# A minibinder against the helix and strand face of a DUF1508 protein

The surface this binder covers, on a DUF1508 domain-containing protein from Roseomonas, is formed mainly by a helix and a neighbouring strand, with charged side chains among hydrophobic ones. The 94-residue minibinder meets it with strands and loops.

Target sequence, possibly one domain of the protein: MLVKQLRPMQDLPEPIEIRVSKEGPGRNSWRWSIWRGTTLVSRAAQGFSGAEAAYEDGRRVLNR

Starting binder: SRAFDRLVRERGLRLPSSQARAAREAIRRVQARTPARVEAVIFSPSDRLLIVRLRTPDGIAVIFIDGVNARVVVVFDSGDSFSFPFKIDPDDLQ

The predicted pose of the binder on its target:
Amino acid sequence: MLVKQLRPMQDLPEPIEIRVSKEGPGRNSWRWSIWRGTTLVSRAAQGFSGAEAAYEDGRRVLNR
Amino acid sequence: SRAFDRLVRERGLRLPSSQARAAREAIRRVQARTPARVEAVIFSPSDRLLIVRLRTPDGIAVIFIDGVNARVVVVFDSGDSFSFPFKIDPDDLQ
Repeated sequence: MLVKQLRPMQDLPEPIEIRVSKEGPGRNSWRWSIWRGTTLVSRAAQGFSGAEAAYEDGRRVLNR
Repeated sequence: SRAFDRLVRERGLRLPSSQARAAREAIRRVQARTPARVEAVIFSPSDRLLIVRLRTPDGIAVIFIDGVNARVVVVFDSGDSFSFPFKIDPDDLQ
């Protein structure tokens, strides 16, 4: 059997995704999370007043 | 999509073609799931981030068309979400 022609996992471009959800009924209940494929990389330490604010903060973290 | 195009025109927004196209696709996908009315369009050229806000019977849906990460992210008040990639045209960076 020849060696399989597989790239190491870290050579594959895994999609980076910022997710945003309303987590609870409160005013500052929007939070972001950053995922690499199916792996959680980071999550907001605080909630935000809306999806826009949460996404913007996640973007700032991702792009730093 | 007609409401989106009208708001873009009224606001004098100059959107990169790939992001505008992705926005229209995202709106179409939201409207296939639920009645939805485009309520606001916000574009940050420096952040390459296009945001579309829609009113639905169950609340607000927000679409993020991210020109840096080449992804569309759609979020509903319910907590549901979906995303898909899009191609950034090289000309959009000029």

All structures here, and whether each change helps or harms binding, are computed predictions that no measurement has confirmed.

At the start, binder Phe64 rests against target Ala51, Glu52 and Tyr55, while binder Asp66 forms a hydrogen bond to target Tyr55 and a salt bridge to target Arg59. Every substitution is in the binder, and each mutant is made from, and compared with, the best design so far.

## The charged helix and its surroundings

Problem: What does arginine in place of Asp47 do?

Solution: It is predicted to be beneficial, and is carried forward. This loop residue keeps its backbone hydrogen bond to target Arg59 and gains a salt bridge with target Glu56. That attraction apparently outweighs having a positive charge near Arg59.

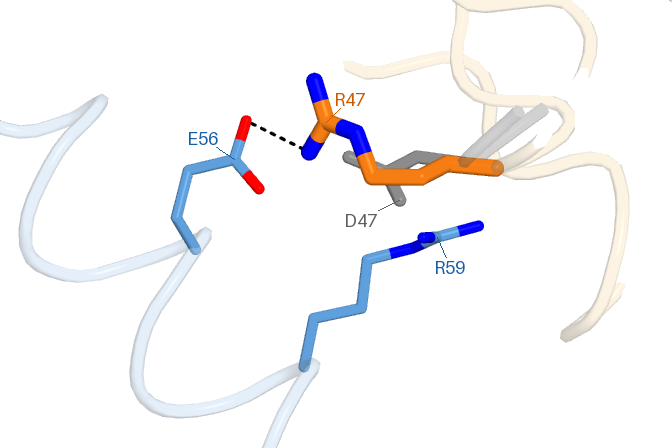
Arginine (orange) in place of Asp47 (gray), with target Glu56 and Arg59 (blue). Each close-up shows one of several predicted models, with close polar atoms joined by dashes; some don't hold up in repeat predictions, and the text doesn't count them.

Problem: How does a mutant fare with threonine in place of Ile51 and tyrosine in place of Arg71?

Solution: The pair is predicted to be strongly deleterious and is dropped. Position 51 loses its light contact with target Glu52 and Glu56. Tyr71 lies along target Ile16, Glu17 and Ile18 and hydrogen-bonds to the Ile18 backbone, but lacks arginine's salt bridge to Glu17. Either substitution could be responsible.

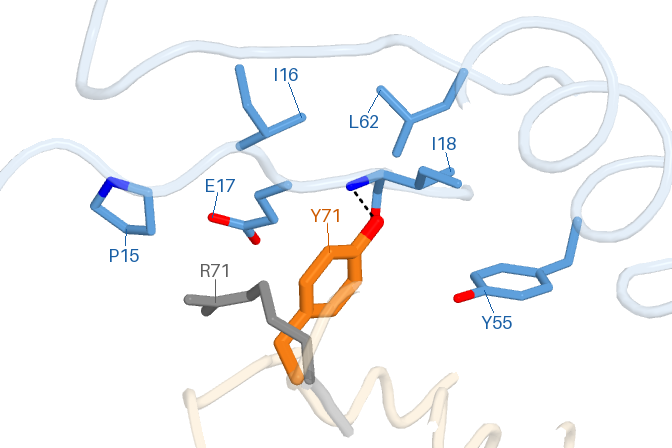
Tyrosine in place of Arg71, near target Ile16, Glu17 and Ile18.

Problem: What follows from arginine in place of Ile42, on the first strand?

Solution: The predicted effect is neutral, so Ile42 stays. Isoleucine has no lasting target contact, whereas arginine forms salt bridges with target Glu52 and Glu56. The cost of stripping water from these charges may cancel their attraction.

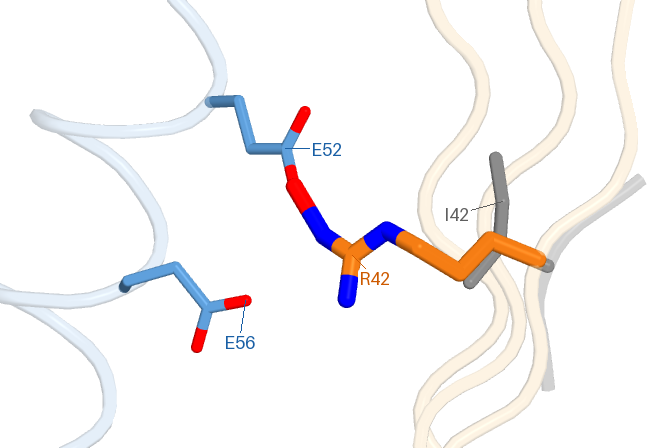
Arginine in place of Ile42, with target Glu52 and Glu56.

Problem: What about leucine in place of both Asp66 and Phe76?

Solution: This is predicted to destabilize the complex greatly, and is not kept. The mutant cannot be placed reliably on the target. Leucine cannot reproduce aspartate's polar bonds to target Tyr55 and Arg59, a plausible cause, though Phe76, which only grazes target Trp30, might matter to the binder's fold.

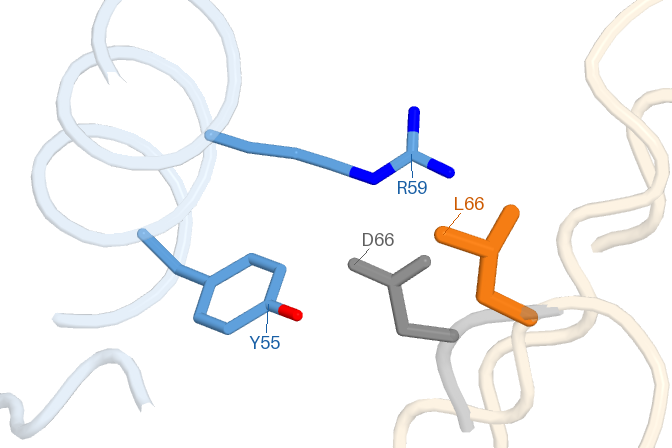
Leucine in place of Asp66, laid onto the earlier design's pose beside target Tyr55 and Arg59.

Problem: What happens with arginine in place of Leu49 and threonine in place of Gly79?

Solution: A strongly deleterious effect is predicted, and both are discarded. No dependable binding arrangement emerges. Leu49 leans on target Arg59, which could repel an arginine, while Gly79 skims target Val20, Ser21, Lys22 and Trp30, where threonine may not fit.

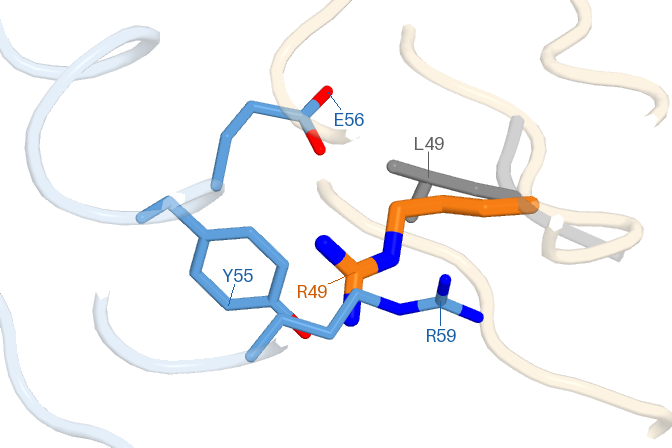
Arginine in place of Leu49, overlaid on the earlier pose with target Tyr55, Glu56 and Arg59.

## Along the target strand and the helix end

Problem: How does leucine in place of Val73, on the fourth strand, compare?

Solution: It is predicted to be neutral, and valine remains. Leucine retains contact with target Tyr55 and reaches target Arg19 and Val20. However, binder Val75 leaves Val20 and binder Asn69 loses its hydrogen bond to target Asn63, perhaps an even trade.

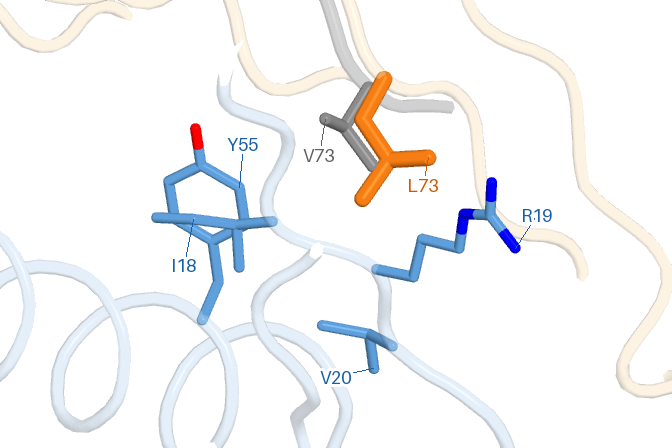
Leucine in place of Val73, with target Ile18, Arg19, Val20 and Tyr55.

Problem: On the same strand, what does tyrosine in place of Val75 do?

Solution: Tyrosine is predicted to destabilize the complex severely and is rejected. Valine nestles among target Val20, Trp30 and Ala51. The mutant has no trustworthy bound structure, but this hydrophobic spot probably lacks room for the ring.

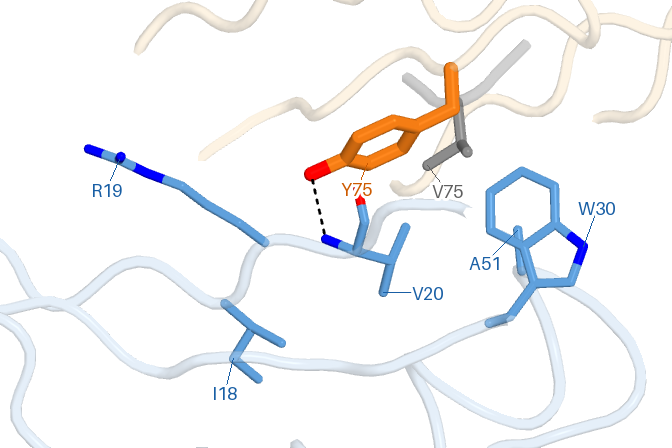
Tyrosine in place of Val75, near target Val20, Trp30 and Ala51.

Problem: What comes of methionine in place of Asn69, in a loop?

Solution: The prediction is neutral, so methionine is not adopted. Both side chains touch target Leu62. Methionine exchanges the hydrogen bond to target Asn63 for hydrophobic contact with target Ile16, and binder Leu49 parts from target Arg59. Gains and losses seem to balance.

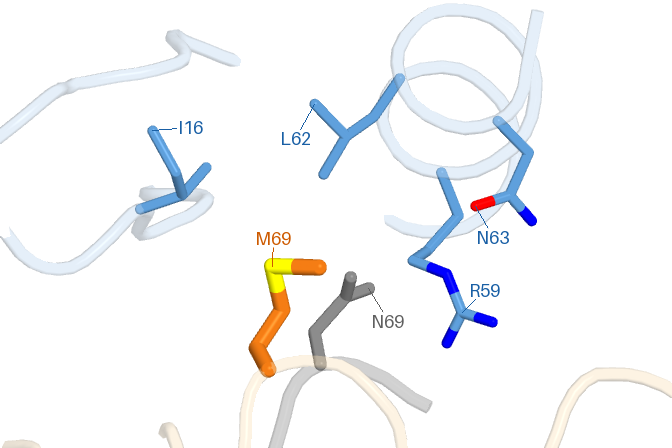
Methionine in place of Asn69, with target Ile16, Leu62 and Asn63.

Problem: How does proline in place of Lys87 fare?

Solution: It is predicted to be neutral, and lysine stays. Neither residue steadily contacts the target, and the loop apparently tolerates proline's restricted backbone.

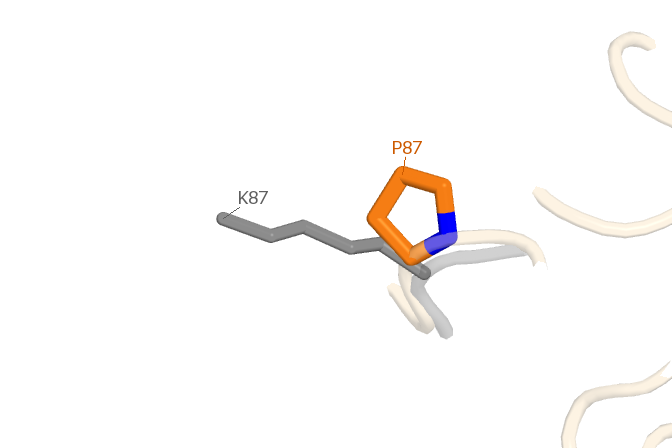
Proline in place of Lys87, with no target residue close enough to draw.

Problem: What about methionine in place of Ser81, on the fifth strand?

Solution: Predicted stability is essentially unchanged, and serine is retained. Serine brushes target Val20, whereas methionine lies against target Arg19. Resting on a flexible, charged residue may bury little hydrophobic surface.

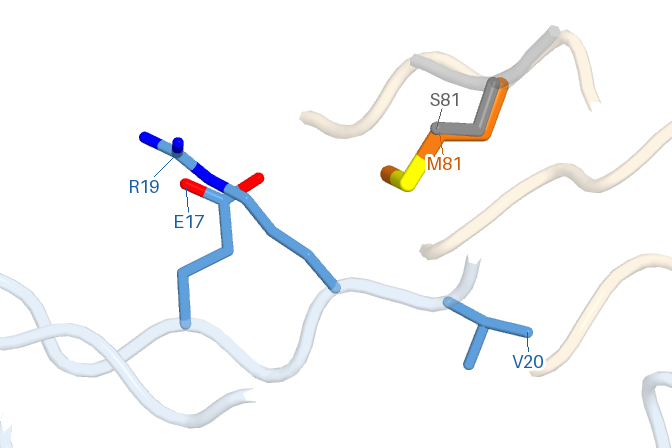
Methionine in place of Ser81, with target Glu17, Arg19 and Val20.

Problem: What is the effect of aspartate in place of Gly79?

Solution: It is predicted to be highly deleterious, so glycine stays. Glycine sits close to target Lys22 and Trp30, and the mutant finds no convincing placement. Aspartate may crowd that surface or strain a backbone shape that suits glycine.

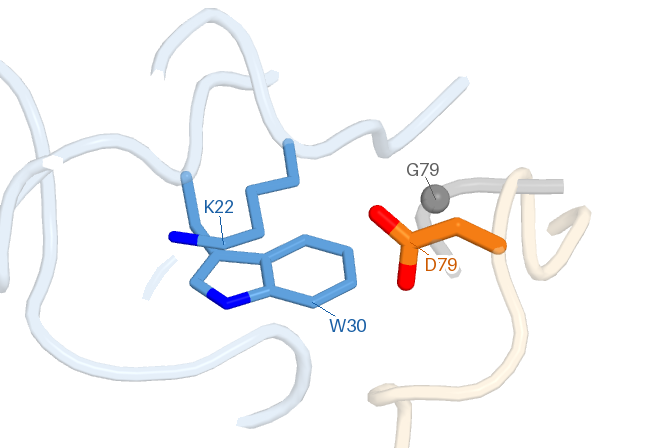
Aspartate in place of Gly79, with target Lys22 and Trp30.

Problem: What does leucine in place of Asn69 do?

Solution: Leucine is predicted to stabilize the complex and joins the best design so far. It gives up the hydrogen bond to target Asn63 but touches target Ile16, Ile18 and Leu62. Reaching Ile18, which methionine misses, suggests a better fit to this hydrophobic patch. The gain comes even though binder Leu49 and Val75 lose contact with target Arg59 and Val20, respectively.

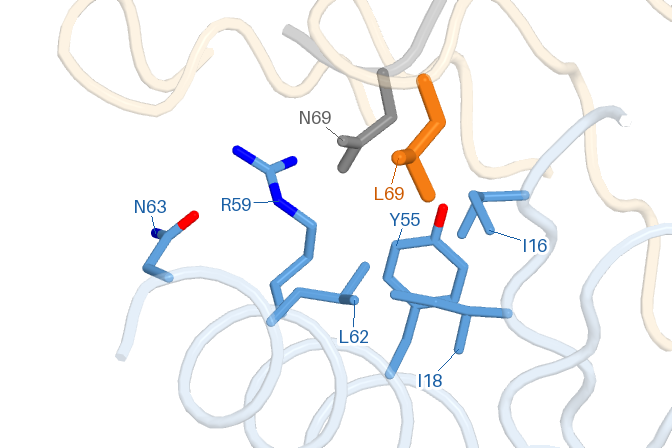
Leucine in place of Asn69, near target Ile16, Ile18 and Leu62.

Problem: What results from phenylalanine in place of Leu69 with asparagine in place of Arg71?

Solution: Together they are predicted to be strongly deleterious, and neither is kept. Phenylalanine holds target Ile16 and Leu62 but misses Ile18, while asparagine forfeits the salt bridge to target Glu17. Binder Ile51 and Asp66 also lose packing against the target helix. The two effects cannot be separated.

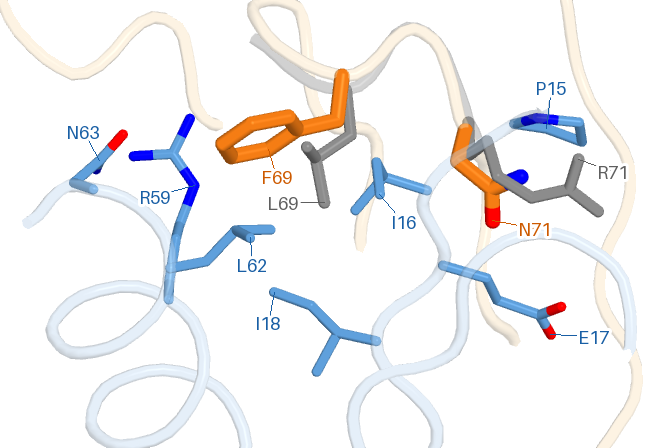
Phenylalanine in place of Leu69 and asparagine in place of Arg71, near target Ile16, Glu17, Ile18 and Leu62.

## The amino-terminal region and the central face

Problem: How does arginine in place of Ile42 fare alongside tyrosine in place of Arg48?

Solution: The combination is predicted to be beneficial, and both are carried forward. Arg42 again bridges to target Glu52 and Glu56. Position 48, formerly just grazing target Arg59, now meets target Leu6. Binder Ala70 and Ile88 gain contacts with target Gln10, while binder Val62 leaves Glu52. The broader footprint may explain the gain.

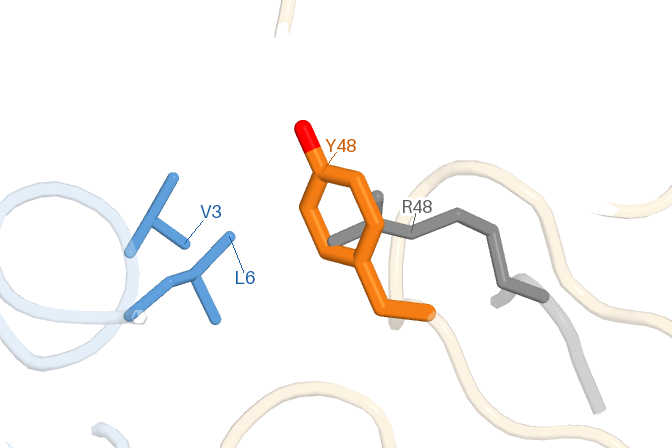
Tyrosine in place of Arg48, with target Val3 and Leu6.

Problem: What happens with serine in place of Val73?

Solution: A neutral result is predicted, and valine stays. Valine now rests on target Glu17 and Tyr55, whereas serine scarcely reaches target Ile18 and Tyr55. Binder Val62 regains target Glu52. With leucine also tolerated, position 73 seems undemanding.

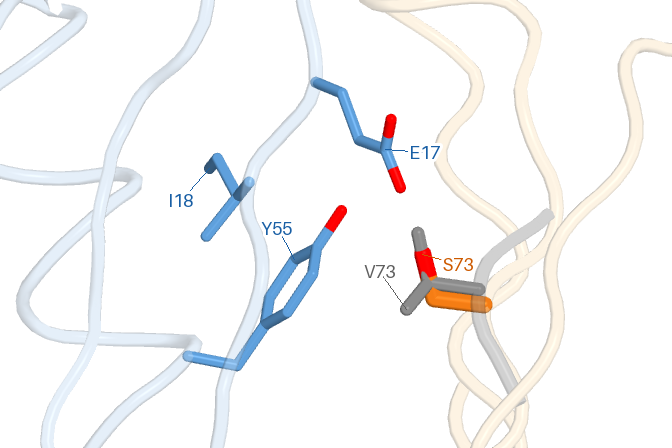
Serine in place of Val73, with target Glu17, Ile18 and Tyr55.

Problem: What about phenylalanine in place of Leu49 and histidine in place of Arg71?

Solution: The pair is predicted to destabilize the complex greatly and is set aside. Position 49 extends its contact from target Tyr55 to target Glu56 and Arg59, but binder Asp66, Val68 and Val75 each lose some packing. Histidine touches target Glu17 without a salt bridge. Crowding and lost charge could both contribute.

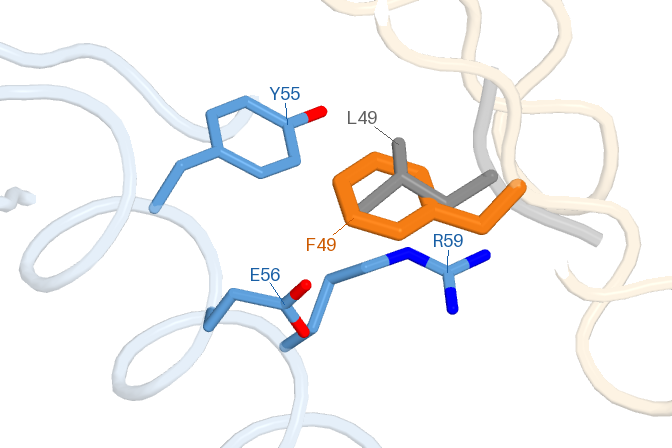
Phenylalanine in place of Leu49, with target Tyr55, Glu56 and Arg59.

Problem: What do lysine in place of Val62 and valine in place of Arg71 do?

Solution: They are predicted to be highly deleterious and are dropped. Position 62 has only marginal contact with target Ala51 either way, while Val71 abandons target Glu17 for Ile18. The binder shifts, separating its Arg42 from target Glu56 and its Tyr48 from target Leu6. Neither substitution can be blamed alone.

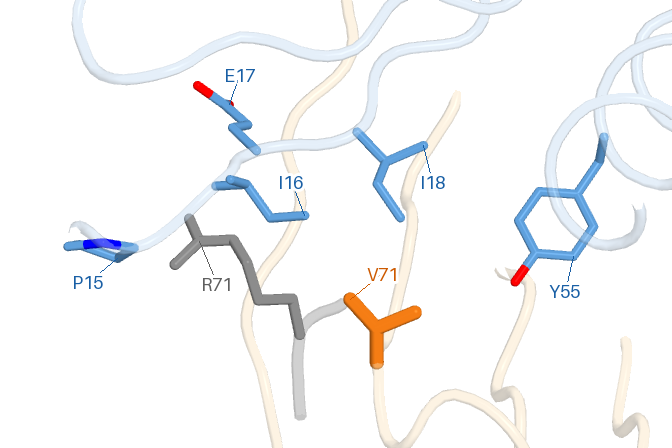
Valine in place of Arg71, near target Ile16, Glu17 and Ile18.

Problem: How does phenylalanine in place of Leu49 fare with methionine in place of Arg71?

Solution: This mutant is predicted to be deleterious and is not retained. Phe49 again spreads along the target helix, Met71 touches target Glu17 without pairing charges, and binder Tyr48 loses target Leu6. The penalty is smaller than with histidine, perhaps because methionine better mimics arginine's flexible stem.

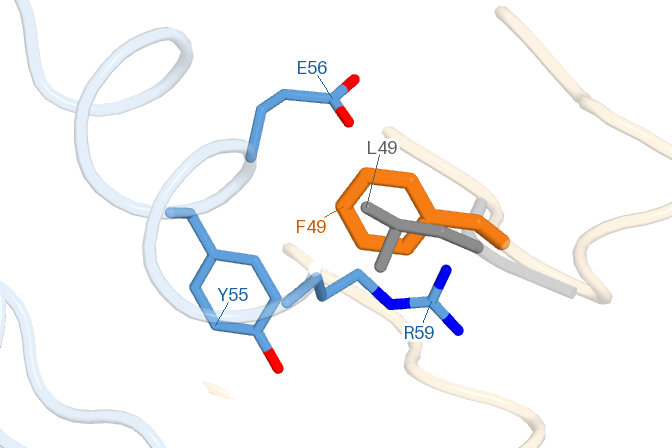
Phenylalanine in place of Leu49, beside target Tyr55, Glu56 and Arg59.

Problem: What follows from methionine in place of Arg42?

Solution: It is predicted to be neutral, so arginine remains. The salt bridges to target Glu52 and Glu56 vanish, while binder Val62 picks up target Ala51 and Glu52, and binder Arg71 reaches target Pro15. Since neither adding nor removing Arg42 alone matters much, Tyr48 probably accounts for their joint benefit.

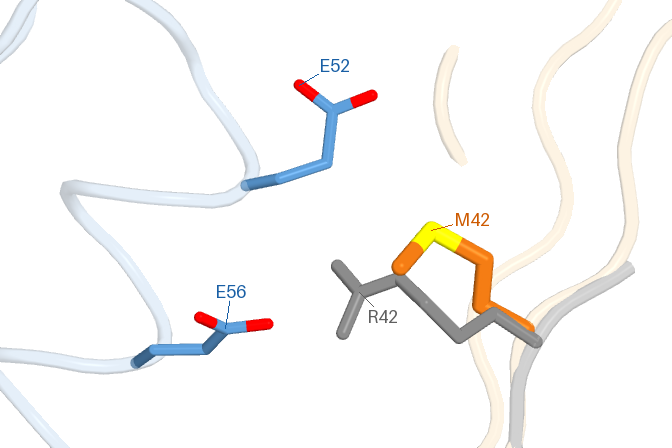
Methionine in place of Arg42, with target Glu52 and Glu56.

## The whole interface

The best design overall carries Arg42, Arg47, Tyr48 and Leu69, and is predicted to form a far more stable complex than the starting binder.

Its sequence: SRAFDRLVRERGLRLPSSQARAAREAIRRVQARTPARVEAVRFSPSRYLLIVRLRTPDGIAVIFIDGVLARVVVVFDSGDSFSFPFKIDPDDLQ

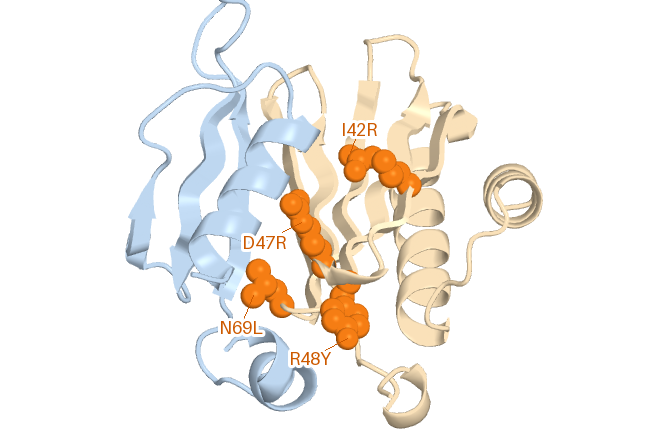
The final complex, with the target pale blue, the binder pale orange and side chains that differ from the start as orange spheres.

The predictions favor hydrophobic side chains that fit: binder Leu69 against target Met9, Ile16, Ile18 and Leu62, compact Val75 against target Val20 and Trp30, and probably Tyr48 against target Leu6. Binder Phe64 covers the target helix, although no mutant tests it.

Among polar residues, they favor binder Asp66 facing target Tyr55 and Arg59, and binder Arg71 paired with target Glu17. Every mutant replacing either fares worse, but each also carries another substitution. Arginine is preferred to aspartate at binder position 47, though its salt bridge to target Glu56 is absent from the final model.

The predictions are indifferent to the single substitutions tried at binder positions 42, 73, 81 and 87. They argue against a bulky ring at 75, against replacing Gly79 and, less certainly, against arginine or phenylalanine at 49.